# Design review: a minibinder for the Nocardiopsis activator of HSP90 ATPase

The target is the activator of HSP90 ATPase from Nocardiopsis.

Target sequence: MDLNNQVEAVDRTVEVEPTADGEEYAVVLTRDFGVVAEELWRLCTDRERLARWFVPVTGEFEEDGTYQVQDNTAGRILACDPPRSFRVTWEFSGYSELEVRFTVLSGTRGRLRIAHAAPVDEHWAEYGPAATGIGWEQALLGLDRYLETGDPNPGGDTEWEESAAYRDFVMLSGQRWGEAHVAAGGGPAAAEASAARTVAFYTGRET

Starting binder sequence: DRREELKEKLKAFLKRMRENGLFNFYSEEFKEEFKEFLEELKEELNFTEEDKKILKSLMRSFFRNHPFPKYFTEFIDE

Predicted starting complex, target first:
């Protein structure tokens, strides 16, 4: 597994915008895959496919339906535009929204875009964009692995999460999210500190 | 299996918090509920240092993709 290639495959953007109630952030990931965009749509919307490469998801995948990611988040389907995009709430410990978009690049390649948006809060101040970003990058790594080998998602596997490869991936990803945070106007020292706290969390090395 | 026992108890606690609209880590209500849950759990199971380690591991698994506040581990270690 070439972790530098996995990290380099992702384009990362952080956005922070004023709202009526304060500020909202977005963590945006884009990655290209060697499958057509319509296949990426199916991989992300078919319950049986999601169970193989991501996490089992139950519920009704239609506008105004609800869904449950196994032992994790839940939410509602806000919009569905097959095969181009869907938007859901992502209600783990507070309100957030997730938009997933699929773009045709060619007859053999597609682009997957994930935009995760939430109100700026104490969690953002503590962990920054890497908190959400590393998690989605792990999902995209799992998707790439699944497309290359057919292997299921290693998530929740203690052996993987304690491996040197995992630690290296988290460190590289965290560094890139720190850079994206600065590019979005974050203070360099604060961005570095929050990225470090997030890396420590994901690698089990908190102090 | 102690890990499965702790997993089921933590899962039930988190489910109760969500169902009651209390699942906000930065609220005082959640902090108090979590602290009480941990105190009861530690006493009921006669917590060891290994149990604390297992619970921290379970917390990371449940909160995959969403780091939790430092007080979670601080309360576990108490």
């Amino acid at each position: 597994m070439d972790l530098n290639n996995q990290v380099e495959a992702v384009d990362r953007t952080v956005e922070v915008e004023p709202t009526a109630d304060g500020e909202e952030y977005a963590v945006v990931l884009t990655r290209d895959f060697g499958v057509v965009a319509e296949e990426l749509w199916r991989l992300c919307t078919d319950r049986e496919r999601l169970a193989r490469w991501f996490v089992p998801v139950t519920g009704e995948f239609e506008e105004d339906g609800t869904y449950q990611v196994q032992d994790n988040t839940a939410g509602r389907i806000l919009a569905c535009d097959p095969p181009r995009s869907f938007r859901v709430t992502w209600e783990f410990s507070g309100y957030s929204e997730l938009e997933v978009r699929f773009t045709v690049l060619s007859g053999t390649r597609g682009r997957l875009r994930i935009a995760h948006a939430a109100p700026v809060d104490e969690h953002w101040a503590e962990y920054g964009p890497a908190a959400t970003g590393i998690g989605w990058e792990q999902a995209l790594l799992g998707l790439d692995r699944y497309l290359e080998t057919g292997d299921p998602n290693p998530g929740g596997d203690t052996e993987w999460e304690e491996s040197a490869a995992y630690r290296d991936f988290v460190m590289l990803s965290g560094q890139r999210w720190g850079e994206a945070h600065v590019a979005a106007g974050g203070g360099p020292a604060a961005a570095e500190a929050s990225a470090a706290r997030t890396v420590a969390f994901y690698t089990g090395r908190e102090t | 299996d102690r890990r499965e026992e702790l997993k089921e108890k933590l899962k039930a606690f988190l489910k109760r918090m969500r169902e009651n609209g209390l699942f906000n880590f930065y609220s005082e209500e959640f902090k108090e509920e979590f602290k009480e849950f941990l105190e009861e759990l530690k006493e009921e199971l006669n917590f060891t240092e290994e149990d604390k380690k297992i619970l921290k591991s379970l917390m990371r698994s449940f909160f995959r993709n969403h780091p939790f506040p430092k007080y979670f581990t601080e309360f576990i270690d108490e």

All structures and effects described here are computed rather than measured, with each effect resting on how a predicted interface is rated.

1. H66Y, in a binder loop, is predicted to bind better than the starting design and becomes the reference. Histidine lies against target F92 and H123 and hydrogen-bonds to target S93, while tyrosine rests against all of them. The larger ring probably covers this partly aromatic patch more fully, though contacts elsewhere shift too.

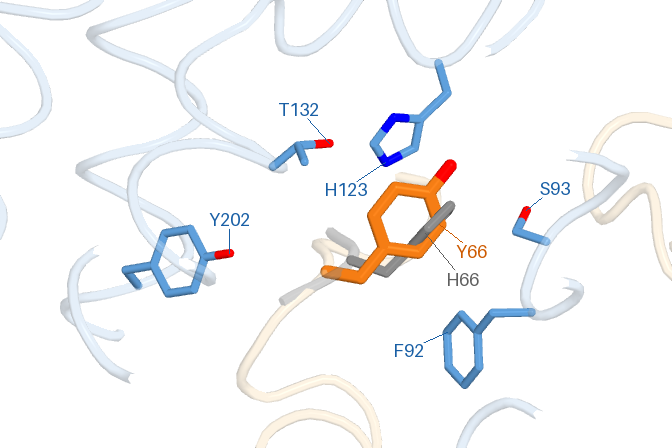
H66Y beside target F92, S93 and H123, with the old side chain in gray, the new one in orange and target residues in blue. In every panel, a dashed line is a polar contact in that particular model; the description keeps to bonds found in a majority of the models.

2. N65F, next door in the loop, is expected to enhance affinity and is carried forward. Asparagine touches target G135 and makes a backbone hydrogen bond to target Y202. Phenylalanine gives up that bond but reaches target F54, W90 and W136 as well as G135, which suggests an aromatic pocket that the small polar side chain leaves unfilled.

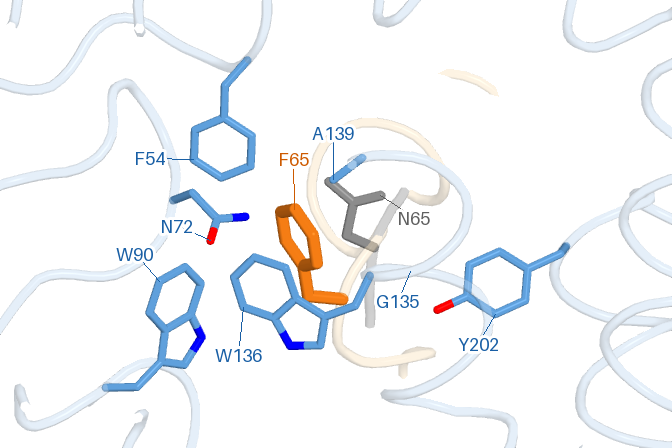
N65F among target F54, W90, G135 and W136.

3. Y66H with F68D is predicted to be damaging, so the reference stands. The restored histidine retains only target F92. Further along the loop, binder D68 keeps phenylalanine's contacts with target Y127 and F201 but brings a negative charge close to target E206. Both the smaller ring and charge repulsion may contribute.

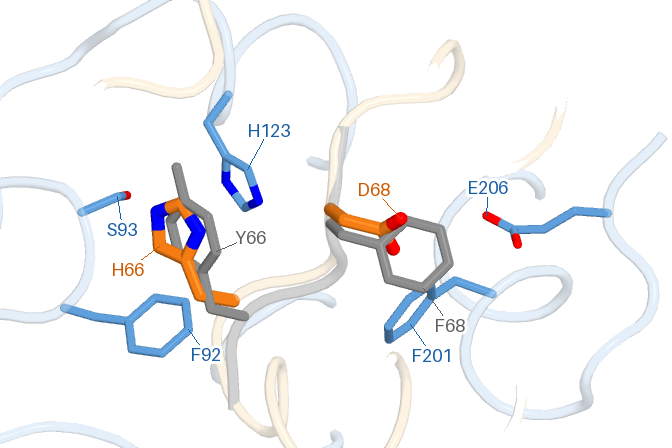
Y66H and F68D with target F92, S93, H123, F201 and E206.

4. The candidate combining Y66W and T73I is predicted to bind better, and both mutations enter the reference. Tryptophan covers target F92, S93 and H123 as tyrosine does, without the hydrogen bond to S93. In the binder's fourth helix, isoleucine meets target E206, where threonine has no lasting contact. Added nonpolar surface may help at either site, but the two effects cannot be separated here.

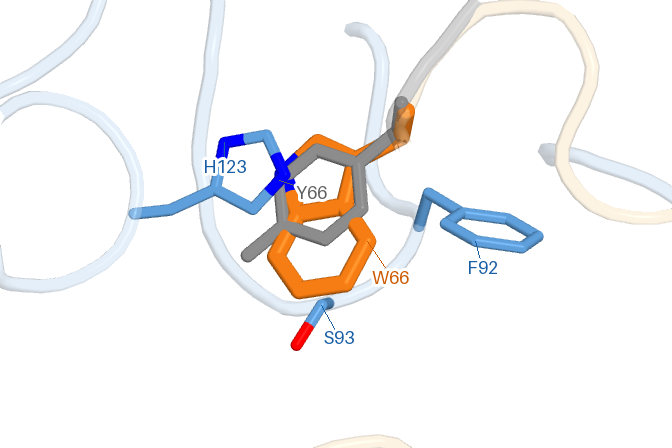
Y66W against target F92, S93 and H123.

5. R60K together with R64M is expected to reduce affinity sharply, and neither is kept. In the binder's third helix, lysine preserves the salt bridge to target E206 and still touches F201, but loses arginine's contact with target G204 and its hydrogen bond to the F201 backbone. In the loop, methionine keeps the backbone bond to target Y202 and adds contact with V55. Binder I73 also leaves target E206. Losing arginine's broad hydrogen-bonding head may matter, although neither mutation is isolated.

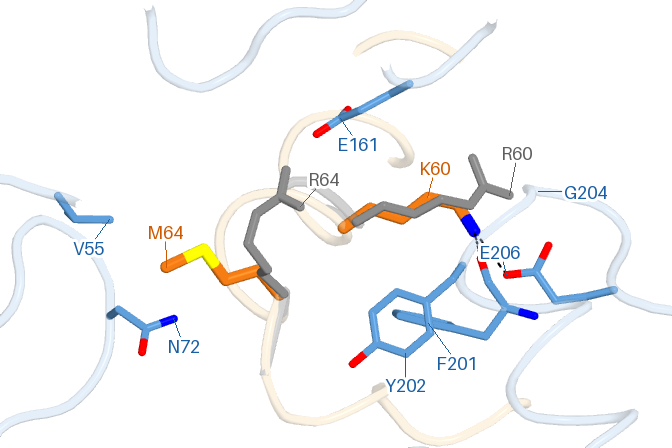
R60K and R64M near target V55, F201, Y202, G204 and E206.

6. F65Y is predicted to bind far worse and is dropped. The ring loses target F54, W90 and W136, lying instead by target G135 and Q138 and hydrogen-bonding to N153. The pocket appears unable to accommodate the hydroxyl, and the new polar contacts do not seem to repay the lost aromatic packing.

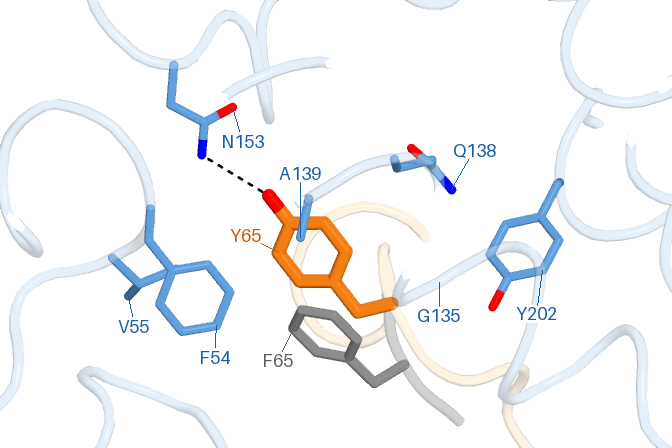
F65Y with target F54, G135, Q138 and N153.

7. The loop mutation P67T is predicted to be strongly damaging, and proline stays. Threonine keeps proline's contacts with target Y127, A131, F201 and Y202, and bonds to target H123 through its side chain in place of the backbone. These similar contacts hardly explain so large a loss; proline's ring may be holding the loop in shape.

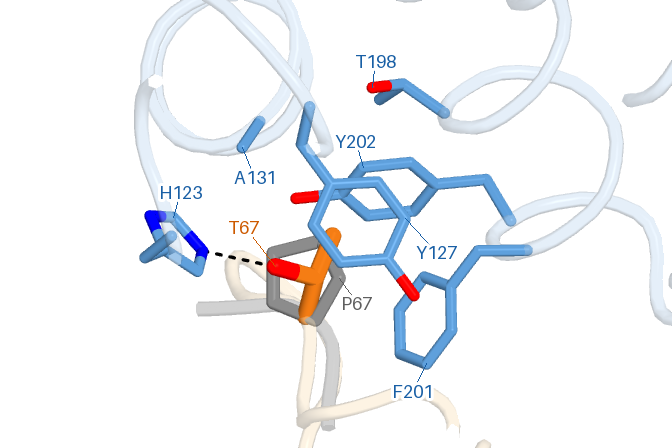
P67T amid target H123, Y127, A131, F201 and Y202.

8. With F62E, in the third helix, the candidate is predicted to bind far worse and is set aside. Phenylalanine leans on target D71 and makes a backbone hydrogen bond to N72, whereas glutamate only grazes them. Several other contacts also disappear. A carboxylate is probably repelled by the acidic target D71.

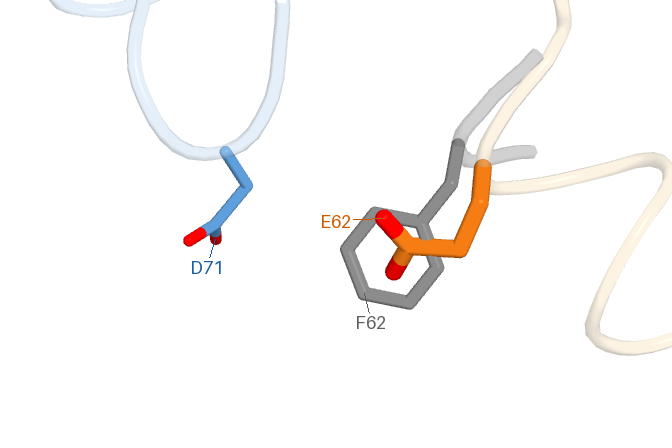
F62E next to target D71.

9. F62M is expected to reduce affinity, leaving the reference unchanged. Methionine preserves the backbone bond to target N72 but not the packing against D71. The penalty is milder than glutamate's, consistent with a site that prefers a broad ring and copes better with a neutral chain than an acidic one.

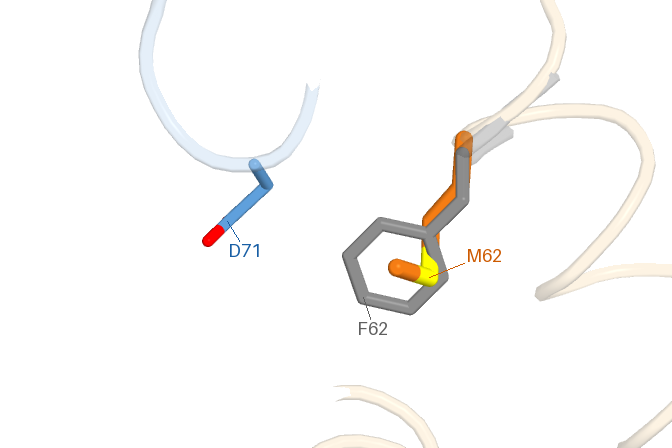
F62M next to target D71.

10. The F68V candidate is predicted to bind worse and is not retained. Valine keeps both the backbone bond to target Y127 and the contact with F201, while binder W66 slips off target S93. The contacts offer little explanation, though a short side chain may cover target F201 less well than a ring.

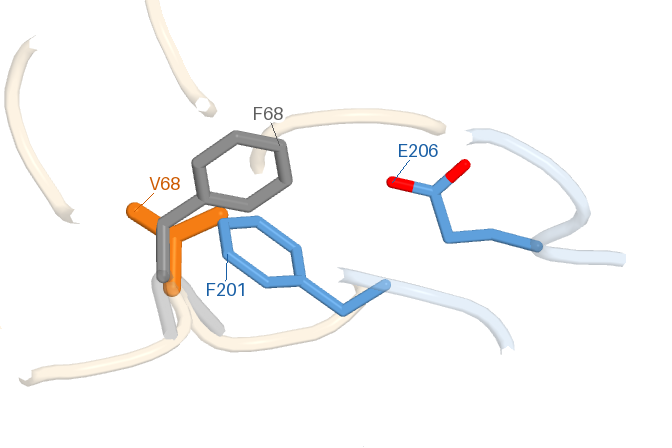
F68V near target F201 and E206.

11. P67S is expected to reduce affinity greatly, so proline again stays. Serine keeps the backbone bond to target H123 and adds one from its hydroxyl, but loses target Y127, A131 and Y202 while still touching F201. The extra hydrogen bond seems a poor exchange for proline's nonpolar fit and rigidity.

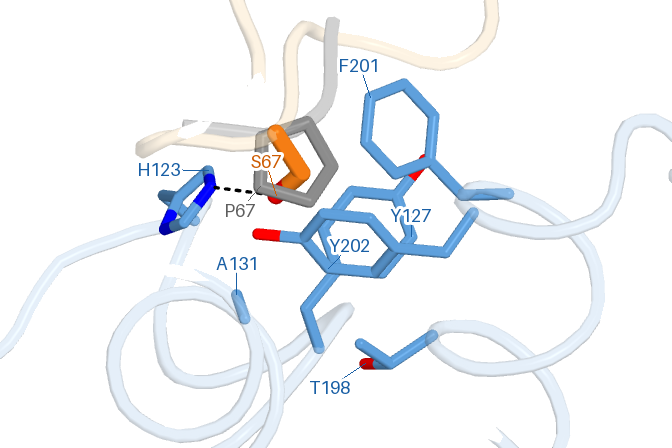
P67S with target H123, Y127, A131, F201 and Y202.

12. I73H is predicted to be damaging and is discarded. Isoleucine rests against target E206, whereas histidine finds no stable partner. This supports a contribution from isoleucine in candidate 4, perhaps through packing along the glutamate's carbon chain.

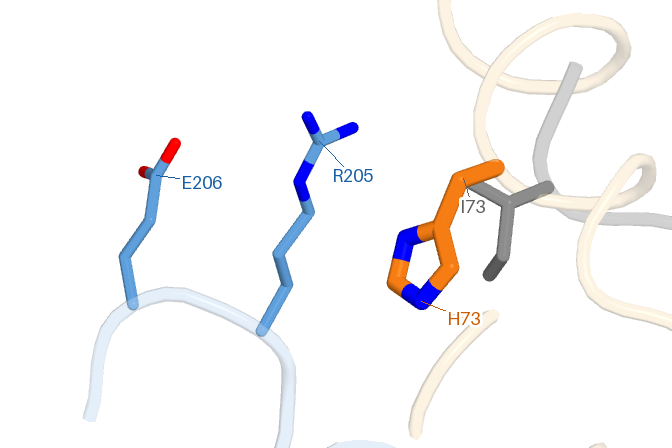
I73H beside target R205 and E206.

13. K11R and K70S together are predicted to be advantageous, and both join the reference. In the first helix, arginine maintains lysine's salt bridge to target D71. In the fourth, lysine only brushes target E126 and Y127, while serine hydrogen-bonds to E126 through both backbone and side chain. Binder F65 also gains a backbone bond to target Y202. The close polar fit of serine is a plausible cause, but neither mutation is tested alone.

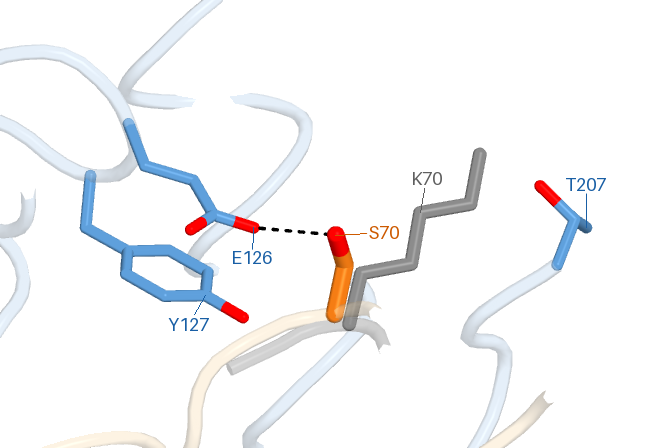
K70S near target E126 and Y127.

14. F23T with W66Y is predicted to be tolerated, with about the same affinity, so the reference is unchanged. At binder loop position 23, threonine keeps the backbone bond to target S93 but loses phenylalanine's contact with F92. Tyrosine covers the same target residues as tryptophan and adds a hydrogen bond to S93. Either both mutations are near neutral or their effects cancel.

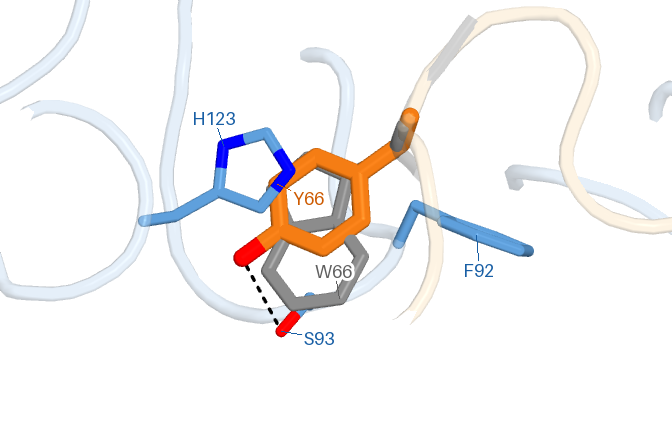
W66Y against target F92, S93 and H123.

15. The candidate carrying F65Y and P67L is predicted to bind far worse and is rejected. Tyrosine stays by target F54 and G135 and reaches A139, but loses W90 and W136. Leucine retains proline's packing partners and adds target T198, yet lacks the backbone bond to target H123. F65Y alone already carries a large predicted penalty, so leucine's own effect is uncertain.

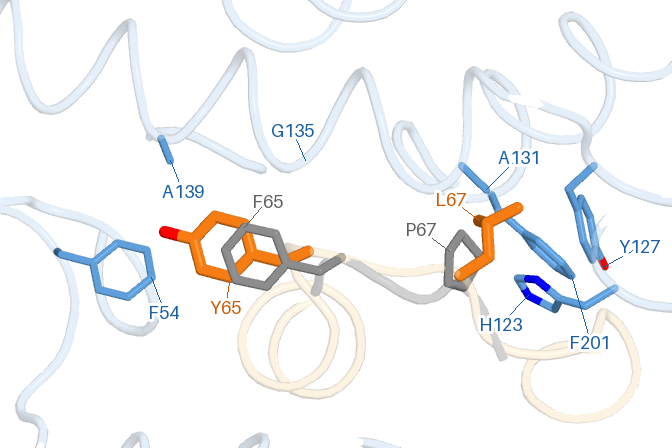
F65Y and P67L with target F54, H123, Y127, G135, A139 and F201.

16. R60H is expected to reduce affinity, and arginine is kept. Histidine still touches target F201 and hydrogen-bonds to its backbone, but loses target G204 and replaces the salt bridge to E206 with a hydrogen bond. Arginine's reach and dependable positive charge probably suit this acidic spot better.

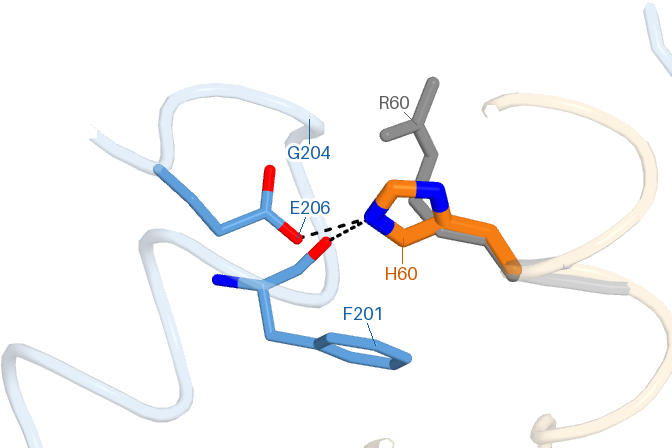
R60H beside target F201, G204 and E206.

17. Combining W66Y with P67G is predicted to be severely damaging, and the reference holds. Tyrosine remains on target F92 and H123, but glycine loses proline's packing and backbone bond, scarcely reaching target Y127 and F201. Binder S70 also loses its bonds to target E126. Given candidate 14 and the other proline replacements, flexible glycine is the likelier cause, though it is not isolated.

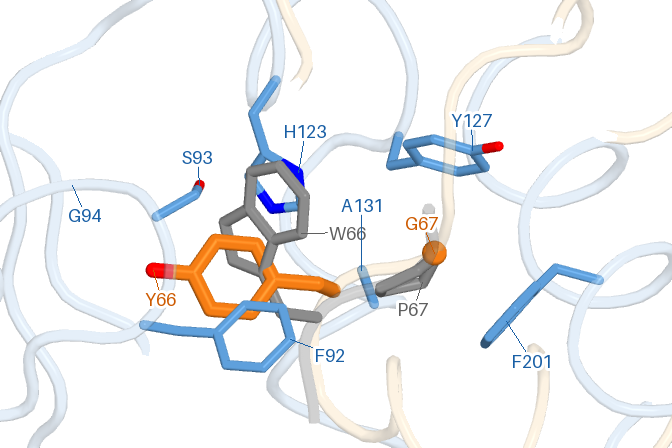
W66Y and P67G with target F92, S93, H123, Y127 and F201.

The best design overall is candidate 13, which is predicted to bind far better than the start and has a confidently modelled interface. It carries K11R, N65F, H66W, K70S and T73I.

Final binder sequence: DRREELKEKLRAFLKRMRENGLFNFYSEEFKEEFKEFLEELKEELNFTEEDKKILKSLMRSFFRFWPFPSYFIEFIDE

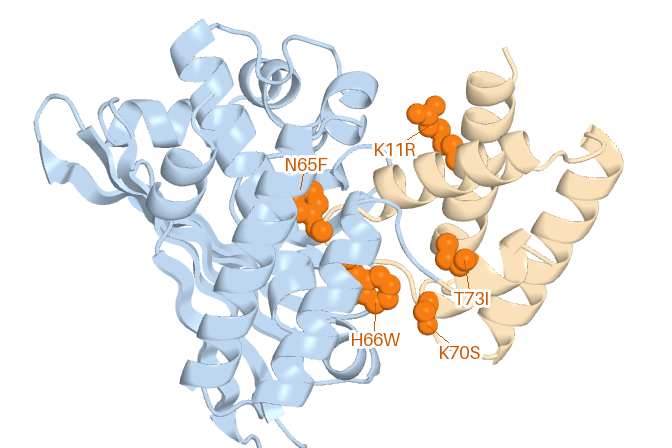
The final complex, with the target in pale blue, the binder in pale orange and side chains that differ from the start as orange spheres.

The predictions favor an interface built around binder loop positions 65 to 68. Position 65 does best with phenylalanine in the pocket of target F54, W90, G135 and W136. Position 66 favors tryptophan or tyrosine over target F92, S93 and H123. Proline suits position 67, against target Y127, A131, F201 and Y202, and phenylalanine suits position 68, against target F201.

Around that loop, the favored binder has F62 on target D71, with R60 and I73 meeting target E206 through charge and packing respectively. Binder R11, bridging to target D71, and binder S70, bonding to target E126, are supported only as a pair.

The predictions argue most strongly against a hydroxyl on the ring at binder position 65, replacement of P67, an acid at 62, and R60K combined with R64M. They also disfavor smaller side chains at 62 and 68, and histidine at 60, 66 or 73. In the central loop, they favor keeping nonpolar fit and backbone shape over adding hydrogen bonds.